Interviewer: A proline at the start of a helix on BrxC, the monothiol bacilliredoxin of Bacillus subtilis, sits among several side chains of our starting nanobody. Numbering runs sequentially along each chain and follows no antibody scheme.

The target is: MAKQLIQSEEEFKRIAEQEGVFVFLKHSTTCPISQAAFHEFDAFANQHEDVPAYYLQVQEARPLSNFIAETYGVKHESPQIFIIQNGEVKWHTSHSQITEAAIEQHLS

The starting binder is: QVQLVESGGGLVQAGGSLRLSCAASGFTGPAYYMGWYRQAPGKQRELVAAIFGDDDIHYADFVKGRFTISRGNAKNTVYLQMNSLSVEDTAVYYCATVVRGRSSGSYSAYWGQGTQVTVSS

A model of the two together, with the target as the first chain:
């Protein structure tokens, strides 16, 4: 299954309960760097179909974006990516550091 | 210094067409992507279309098949063909490019100065 857009805290809570690993991107449709990060994220998701991949659009989901920052204690950035494993943040990064290679490196 | 030069904006009646063009220079190699953003008065800037180095293309949902982004023959040149224009398309249209920096995993973004598109009823 390809990358999946989520828009609500309720959707995220269900996703966050899953065991194993998933990746999650905060994407800003107003920002060219975020569009580059989104393209890298999409390439990752297409090559790693066994890893659930989710994203939000910050302008359309501000409450969810804030909830995620509060839940994990990680300052909001956009673009920003998380690797979540068994309910905990395994790794996160932001802006131009978001690449397919960086995501792959931190999965293992 | 990176420069982006847009052209093709102007006044057009609703239902009409315009073709925007953008040429980028001042960096070596191809851009990571080139694209078009727009900003209407009182609104946030928003993506319209982007074309990536692997020829993948992304359009915003509001485009609904009316616009087409394409590459020109000249290096780092893109066009936006805009058909079936409506008054809601009135905005300043900006060319943007993202280029990979000298270190792996680093990107820089650059903007043109914008070209006005005005759609009258």
């Amino acid at each position: 299954m390809a990358k999946q857009l989520i828009q609500s805290e309720e959707e995220f809570k269900r996703i966050a309960e899953q065991e194993g690993v998933f990746v999650f991107l905060k994407h800003s449709t107003t920002c060219p760097i975020s569009q580059a990060a989104f393209h890298e994220f999409d390439a990752f998701a297409n090559q790693h179909e066994d890893v659930p991949a989710y994203y939000l659009q910050v302008q359309e989901a501000r409450p969810l974006s804030n909830f995620i920052a509060e839940t994990y204690g990680v300052k909001h950035e956009s673009p920003q990516i998380f690797i979540i494993q068994n309910g905990e943040v395994k790794w996160h990064t932001s802006h131009s550091q978001i690449t397919e290679a960086a995501i792959e490196q931190h999965l293992s | 210094q990176v420069q982006l030069v847009e052209s093709g904006g102007g006044l057009v009646q609703a239902g009409g067409s315009l073709r925007l063009s953008c040429a980028a220079s001042g960096f070596t190699g191809p851009a990571y992507y080139m694209g078009w953003y727009r900003q209407a008065p009182g609104k946030q800037r928003e993506l319209v279309a982007a074309i990536f180095g692997d020829d993948d293309i992304h359009y915003a949902d509001f485009v609904k098949g009316r616009f087409t982004i394409s590459r020109g023959n000249a290096k780092n040149t893109v066009y936006l063909q805009m058909n079936s224009l409506s008054v809601e398309d009135t905005a300043v249209y900006y060319c943007a490019t993202v280029v990979r920096g000298r270190s792996s995993g680093s990107y820089s973004a650059y903007w043109g100065q914008g070209t006005q598109v005005t759609v009258s009823s």

How do they meet?

Designer: The structures are models, and every effect on binding I describe is calculated, with no measurement behind it. That proline, target P32, is surrounded by binder Y33 from CDR1, V98 and A109 from CDR3, and framework residues Y37 and W111. Farther along the helix, target H39 meets F52 and D54 of CDR2, while target E40 forms a hydrogen bond with binder Y32 and a salt bridge with binder R100.

Interviewer: Each trial mutates the best binder so far, the template. What does S104T/A109D do in CDR3?

Designer: It is predicted to bind worse, so the starting design remains the template. Position 104 has no lasting contact as serine or threonine. D109 lies against target P32 and I33, as alanine does, while binder Y33 loses its hydrogen bond to the P32 backbone. A charge beside two nonpolar side chains is a plausible cost, though the mutations are not separated.

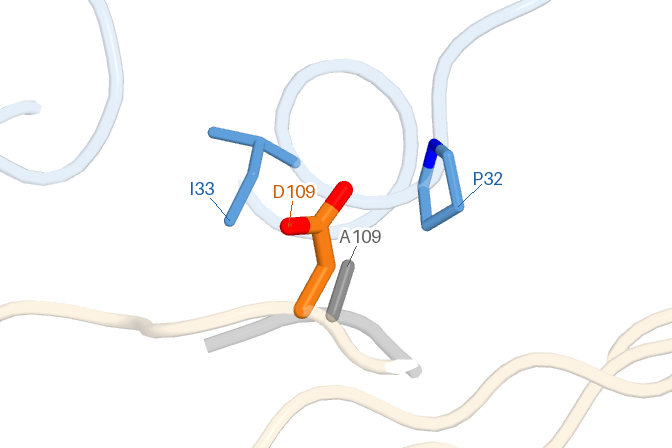
A109D beside target P32 and I33, with the old side chain in gray, the new one in orange and target residues in blue. Here and below, any dashes link polar atoms that lie close in one sampled model; only those that persist from model to model count as bonds in the text.

Interviewer: What about Y107L, in the same loop?

Designer: The modelled interaction gets stronger, and this becomes the template. Tyrosine touches target A36 and S96, whereas leucine keeps only S96. A smaller side chain without a hydroxyl may fit more easily beside that target loop, but the contacts alone don't explain the gain.

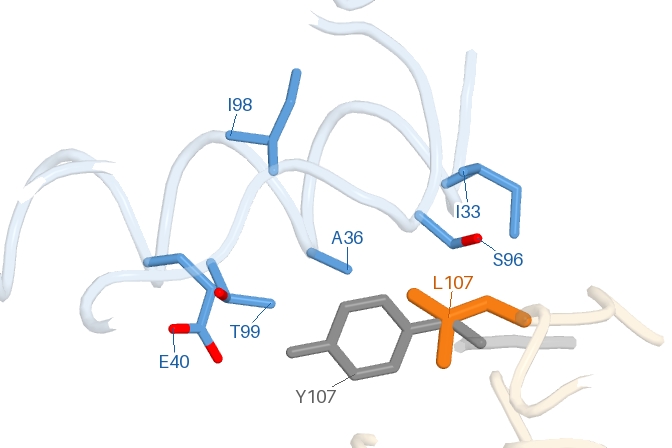
Y107L among target I33, A36, E40, S96, I98 and T99.

Interviewer: And Y33M/A109S, which pairs CDR1 with CDR3?

Designer: That design is predicted to bind better, and both mutations carry forward. Methionine stays against target P32 and Q35, giving up tyrosine's contact with A36 and its hydrogen bond to the P32 backbone. Serine reaches target P32 and I33, where alanine in this template reaches only P32. Binder F52 also gains contact with Q35. A flexible, nonpolar methionine may mould well to the proline ring, but either mutation could be responsible.

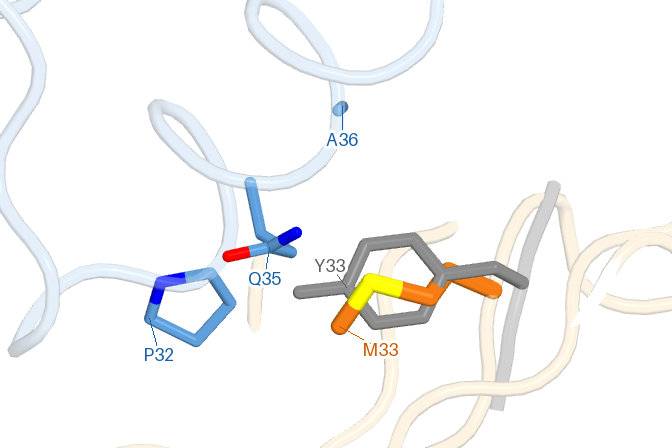
Y33M next to target P32, Q35 and A36.

Interviewer: How does M33Y/S109D fare?

Designer: The modelled interaction gets much weaker, so M33 and S109 stay. Tyrosine recovers its hydrogen bond to target P32 and its contact with A36. Aspartate keeps P32 but loses I33, and the hydrogen bond to target H39 passes from binder D54 to D56. Both designs containing D109 lose ground, which suggests that a carboxylate is unwelcome here, although each carries another mutation.

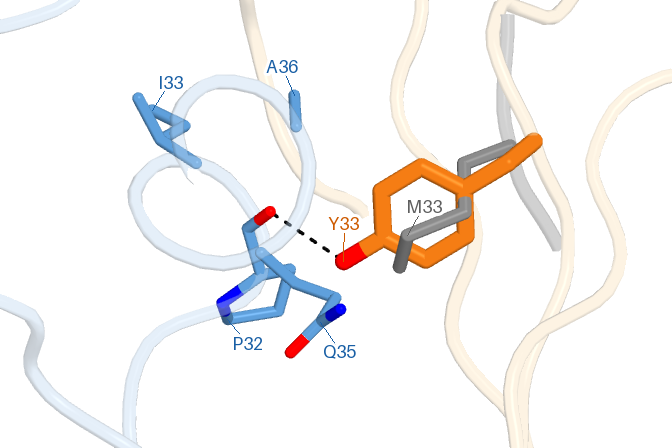
M33Y with target P32, I33, Q35 and A36.

Interviewer: What happens with D56Q/S109L?

Designer: Predicted binding is about the same, and the template stands. In CDR2, Q56 still rests against target H39 and adds hydrogen bonds to it and to target D42. L109 touches P32 and I33 just as serine does. Extra hydrogen bonds need not pay, since polar groups give up water to form them. Position 109 appears to have room for leucine, unless opposing effects cancel.

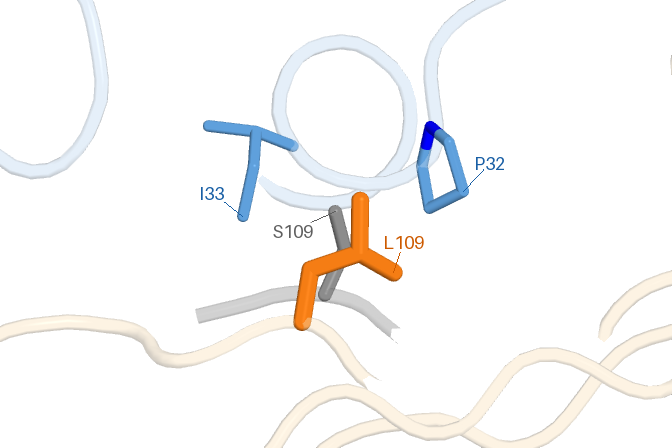
S109L alongside target P32 and I33.

Interviewer: Take G101D/S106E, both in CDR3.

Designer: The modelled interaction gets slightly stronger, making this the new template. Position 101 has no stable contact before or after. Binder S106 only grazes target S96, but the longer glutamate forms a hydrogen bond with it. Neighbouring L107 adds a backbone hydrogen bond to S96 and a contact with target I33. Better anchoring of the loop is a reasonable reading, though an indirect contribution from D101 remains possible.

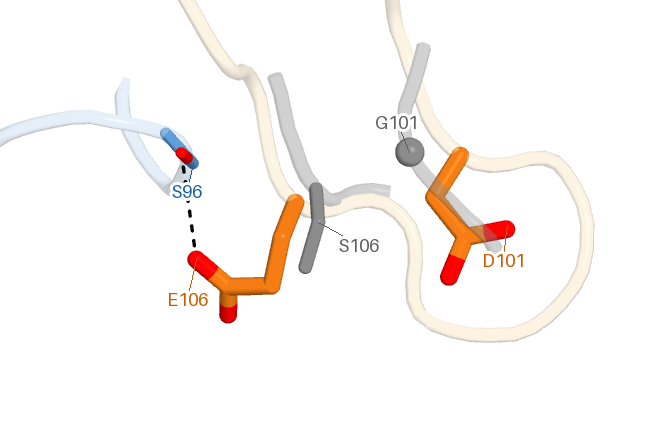
S106E and G101D shown with target S96.

Interviewer: What comes of F52S/H58L in CDR2?

Designer: It is predicted to bind far worse, and neither mutation is kept. Serine still touches target H39, but offers much less surface than a phenyl ring. H58 brushes target Q35 and F38, and leucine brushes only Q35. Elsewhere, binder M33, L47 and L107 lose contact with target P32, Q35 and I33, respectively. I suspect the missing aromatic ring against H39, but this pair doesn't isolate it.

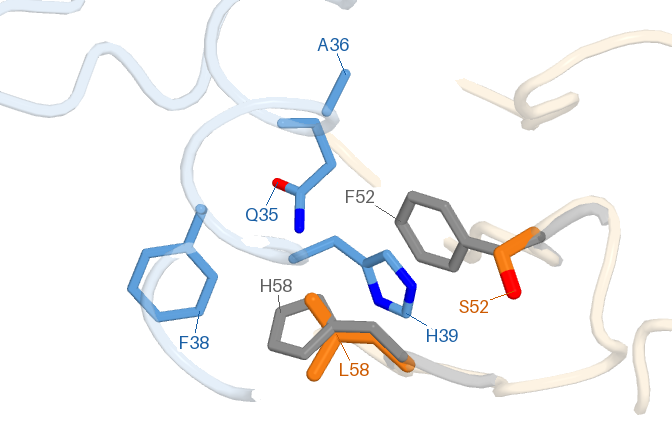
F52S and H58L near target Q35, A36, F38 and H39.

Interviewer: And A96L/V98M, at the base of the binder's CDR3?

Designer: The modelled interaction weakens sharply, leaving the template in place. Binder A96 hardly reaches target P32, while leucine sits against it. Methionine extends valine's P32 contact to I33. However, binder M33 and S109 both lose P32, E106 loses its hydrogen bond to target S96, and binder D56 comes close to the like-charged target D42. The added bulk may displace residues already fitted around the proline.

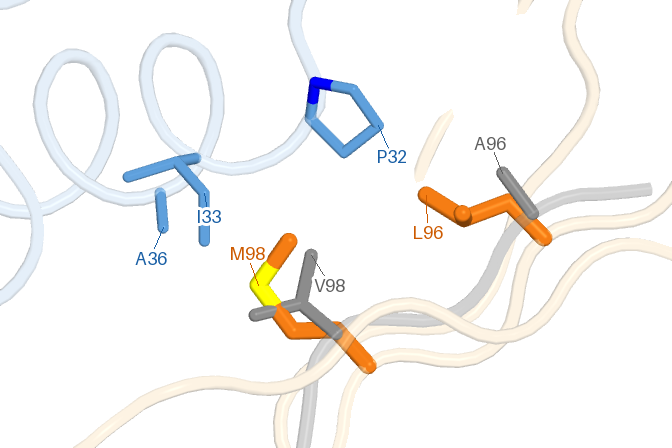
V98M and A96L with target P32, I33 and A36.

Interviewer: What is the result of D55G/D56T?

Designer: There is no real change in predicted binding, so the template keeps both aspartates. Position 55 makes no steady contact either way, and threonine lies against target H39 as D56 does. Binder E106 loses its hydrogen bond to target S96. Neither of these CDR2 charges seems essential.

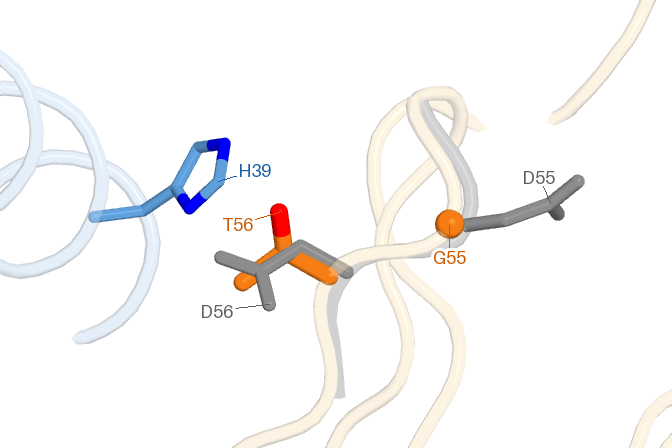
D56T and D55G shown with target H39.

Interviewer: How about A96Y alone?

Designer: This binder is predicted to bind much worse and is set aside. Tyrosine turns alanine's glancing touch on target P32 into a full contact, and binder Y37 and R45 gain hydrogen bonds to the target backbone at C31 and T30. Meanwhile, E106 and L107 both lose their hydrogen bonds to target S96. Along with the leucine trial, this single mutation suggests that binder position 96 has little room for a large side chain.

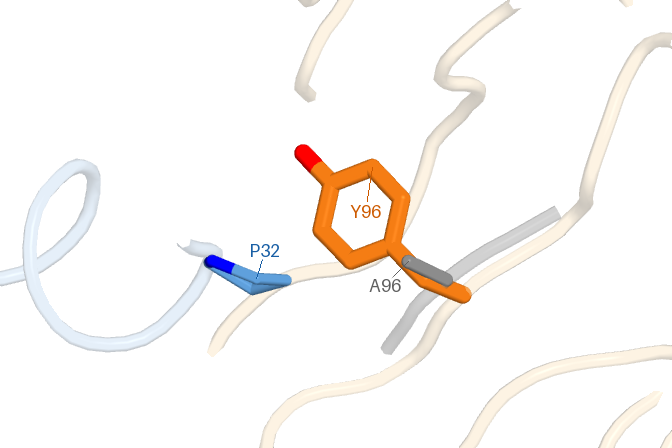
A96Y beside target P32.

Interviewer: What does M33I do?

Designer: It makes the modelled interaction much weaker, and methionine stays. Isoleucine keeps target Q35 but trades P32 for A36, and binder E106 loses its hydrogen bond. The two side chains are nonpolar and similar in size, so shape is the likely difference. Isoleucine branches near the backbone and may be unable to follow methionine's path to the proline.

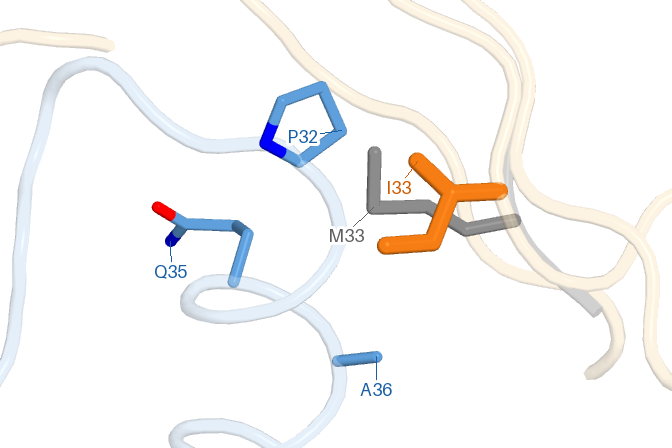
M33I next to target P32, Q35 and A36.

Interviewer: Where does H58S/V98L land?

Designer: It is predicted to bind worse, so the template holds. Serine replaces histidine's faint contacts with a hydrogen bond to target Q35, and leucine reaches I33 as well as P32. Yet binder L107 and S109 both lose I33, and the E106 hydrogen bond disappears. Leucine may be taking I33 from its neighbours, though H58S could share the blame.

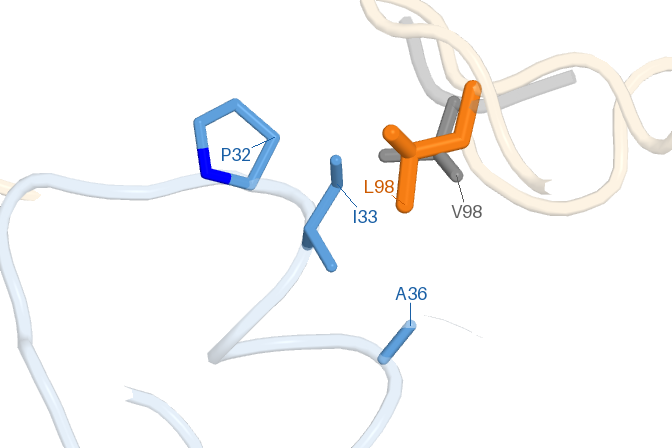
V98L with target P32, I33 and A36.

Interviewer: And Y32L, in CDR1?

Designer: The modelled interaction is essentially level, and the template retains Y32. Tyrosine touches target A36 and hydrogen bonds to E40, whereas leucine makes no lasting contact. Both CDR3 hydrogen bonds to target S96 also go. In exchange, binder Q44 bonds to target E60, and binder A96 settles against P32. Those gains may compensate, or the tyrosine may contribute little.

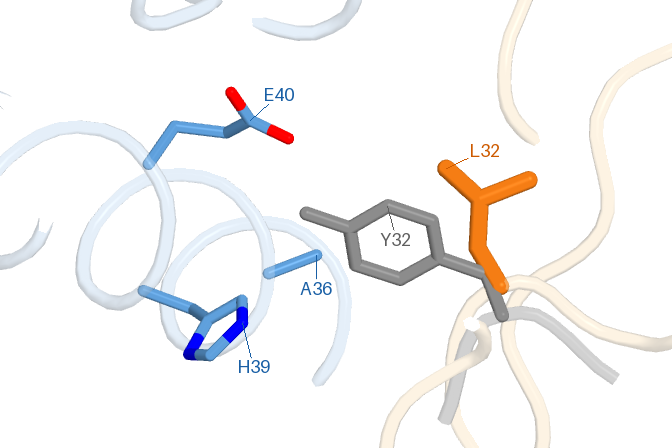
Y32L shown with target A36, H39 and E40.

Interviewer: How does V98L/S108Y compare?

Designer: Predicted binding gets worse, and the pair is dropped. Binder S108 skims target I33, while tyrosine finds no steady partner. L98 again adds I33 as binder L107 loses it. M33 also loses target P32, and E106 its hydrogen bond. A setback with two different companion mutations points toward leucine, without proving the case.

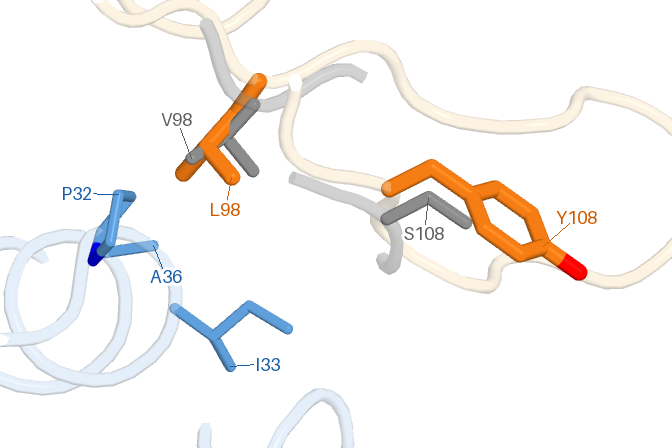
V98L and S108Y shown with target P32, I33 and A36.

Interviewer: What about V98I/S108V?

Designer: The modelled interaction gets weaker, so the template is unchanged. V108, like serine, only skims target I33. I98 touches both P32 and I33, but binder L107 loses I33, and both hydrogen bonds to target S96 are gone. Even one extra carbon at 98 may disturb the loop, although that position is never mutated alone.

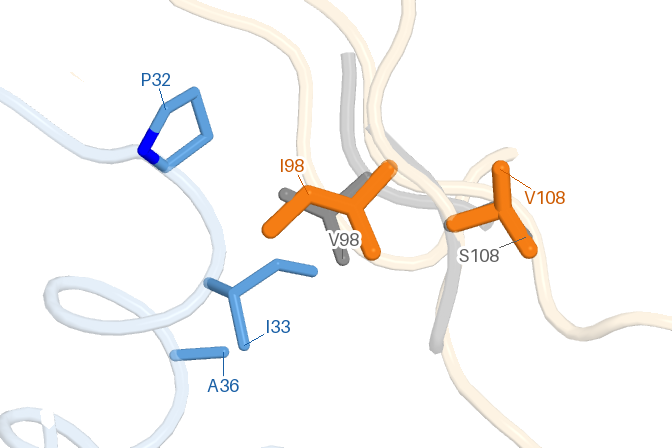
V98I and S108V near target P32, I33 and A36.

Interviewer: Which design comes out best overall?

Designer: The one carrying Y33M/G101D/S106E/Y107L/A109S. It is predicted to bind far better than the start, and its interface is modelled with confidence.

Its sequence is: QVQLVESGGGLVQAGGSLRLSCAASGFTGPAYMMGWYRQAPGKQRELVAAIFGDDDIHYADFVKGRFTISRGNAKNTVYLQMNSLSVEDTAVYYCATVVRDRSSGELSSYWGQGTQVTVSS

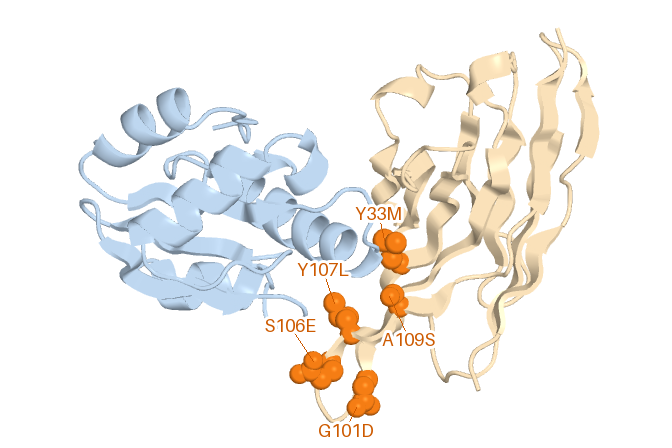
The whole final complex, with the target in pale blue, the binder in pale orange and side chains that differ from the start as orange spheres.

Interviewer: So what does this target want from a binder?

Designer: The predictions favor a snug, uncharged cradle for target P32 and I33. In the binder, that means flexible methionine at 33, aromatic Y37 and W111, valine at 98, leucine at 107 and a neutral residue such as serine at 109. Around it, the best model holds target H39 with the ring of F52 and a hydrogen bond from D54. It reaches target S96 through E106 and the L107 backbone, an arrangement that comes with only a slight predicted gain. Binder positions 32, 55 and 56 look more tolerant.

The predictions argue against isoleucine at 33 and bulk at binder position 96. Less directly, since the evidence comes from paired mutations, they disfavor aspartate at 109, anything larger than valine at 98, and removing the rings at 52 and 58 together. Around this proline, they favor side chains that fit while leaving their neighbours' contacts intact.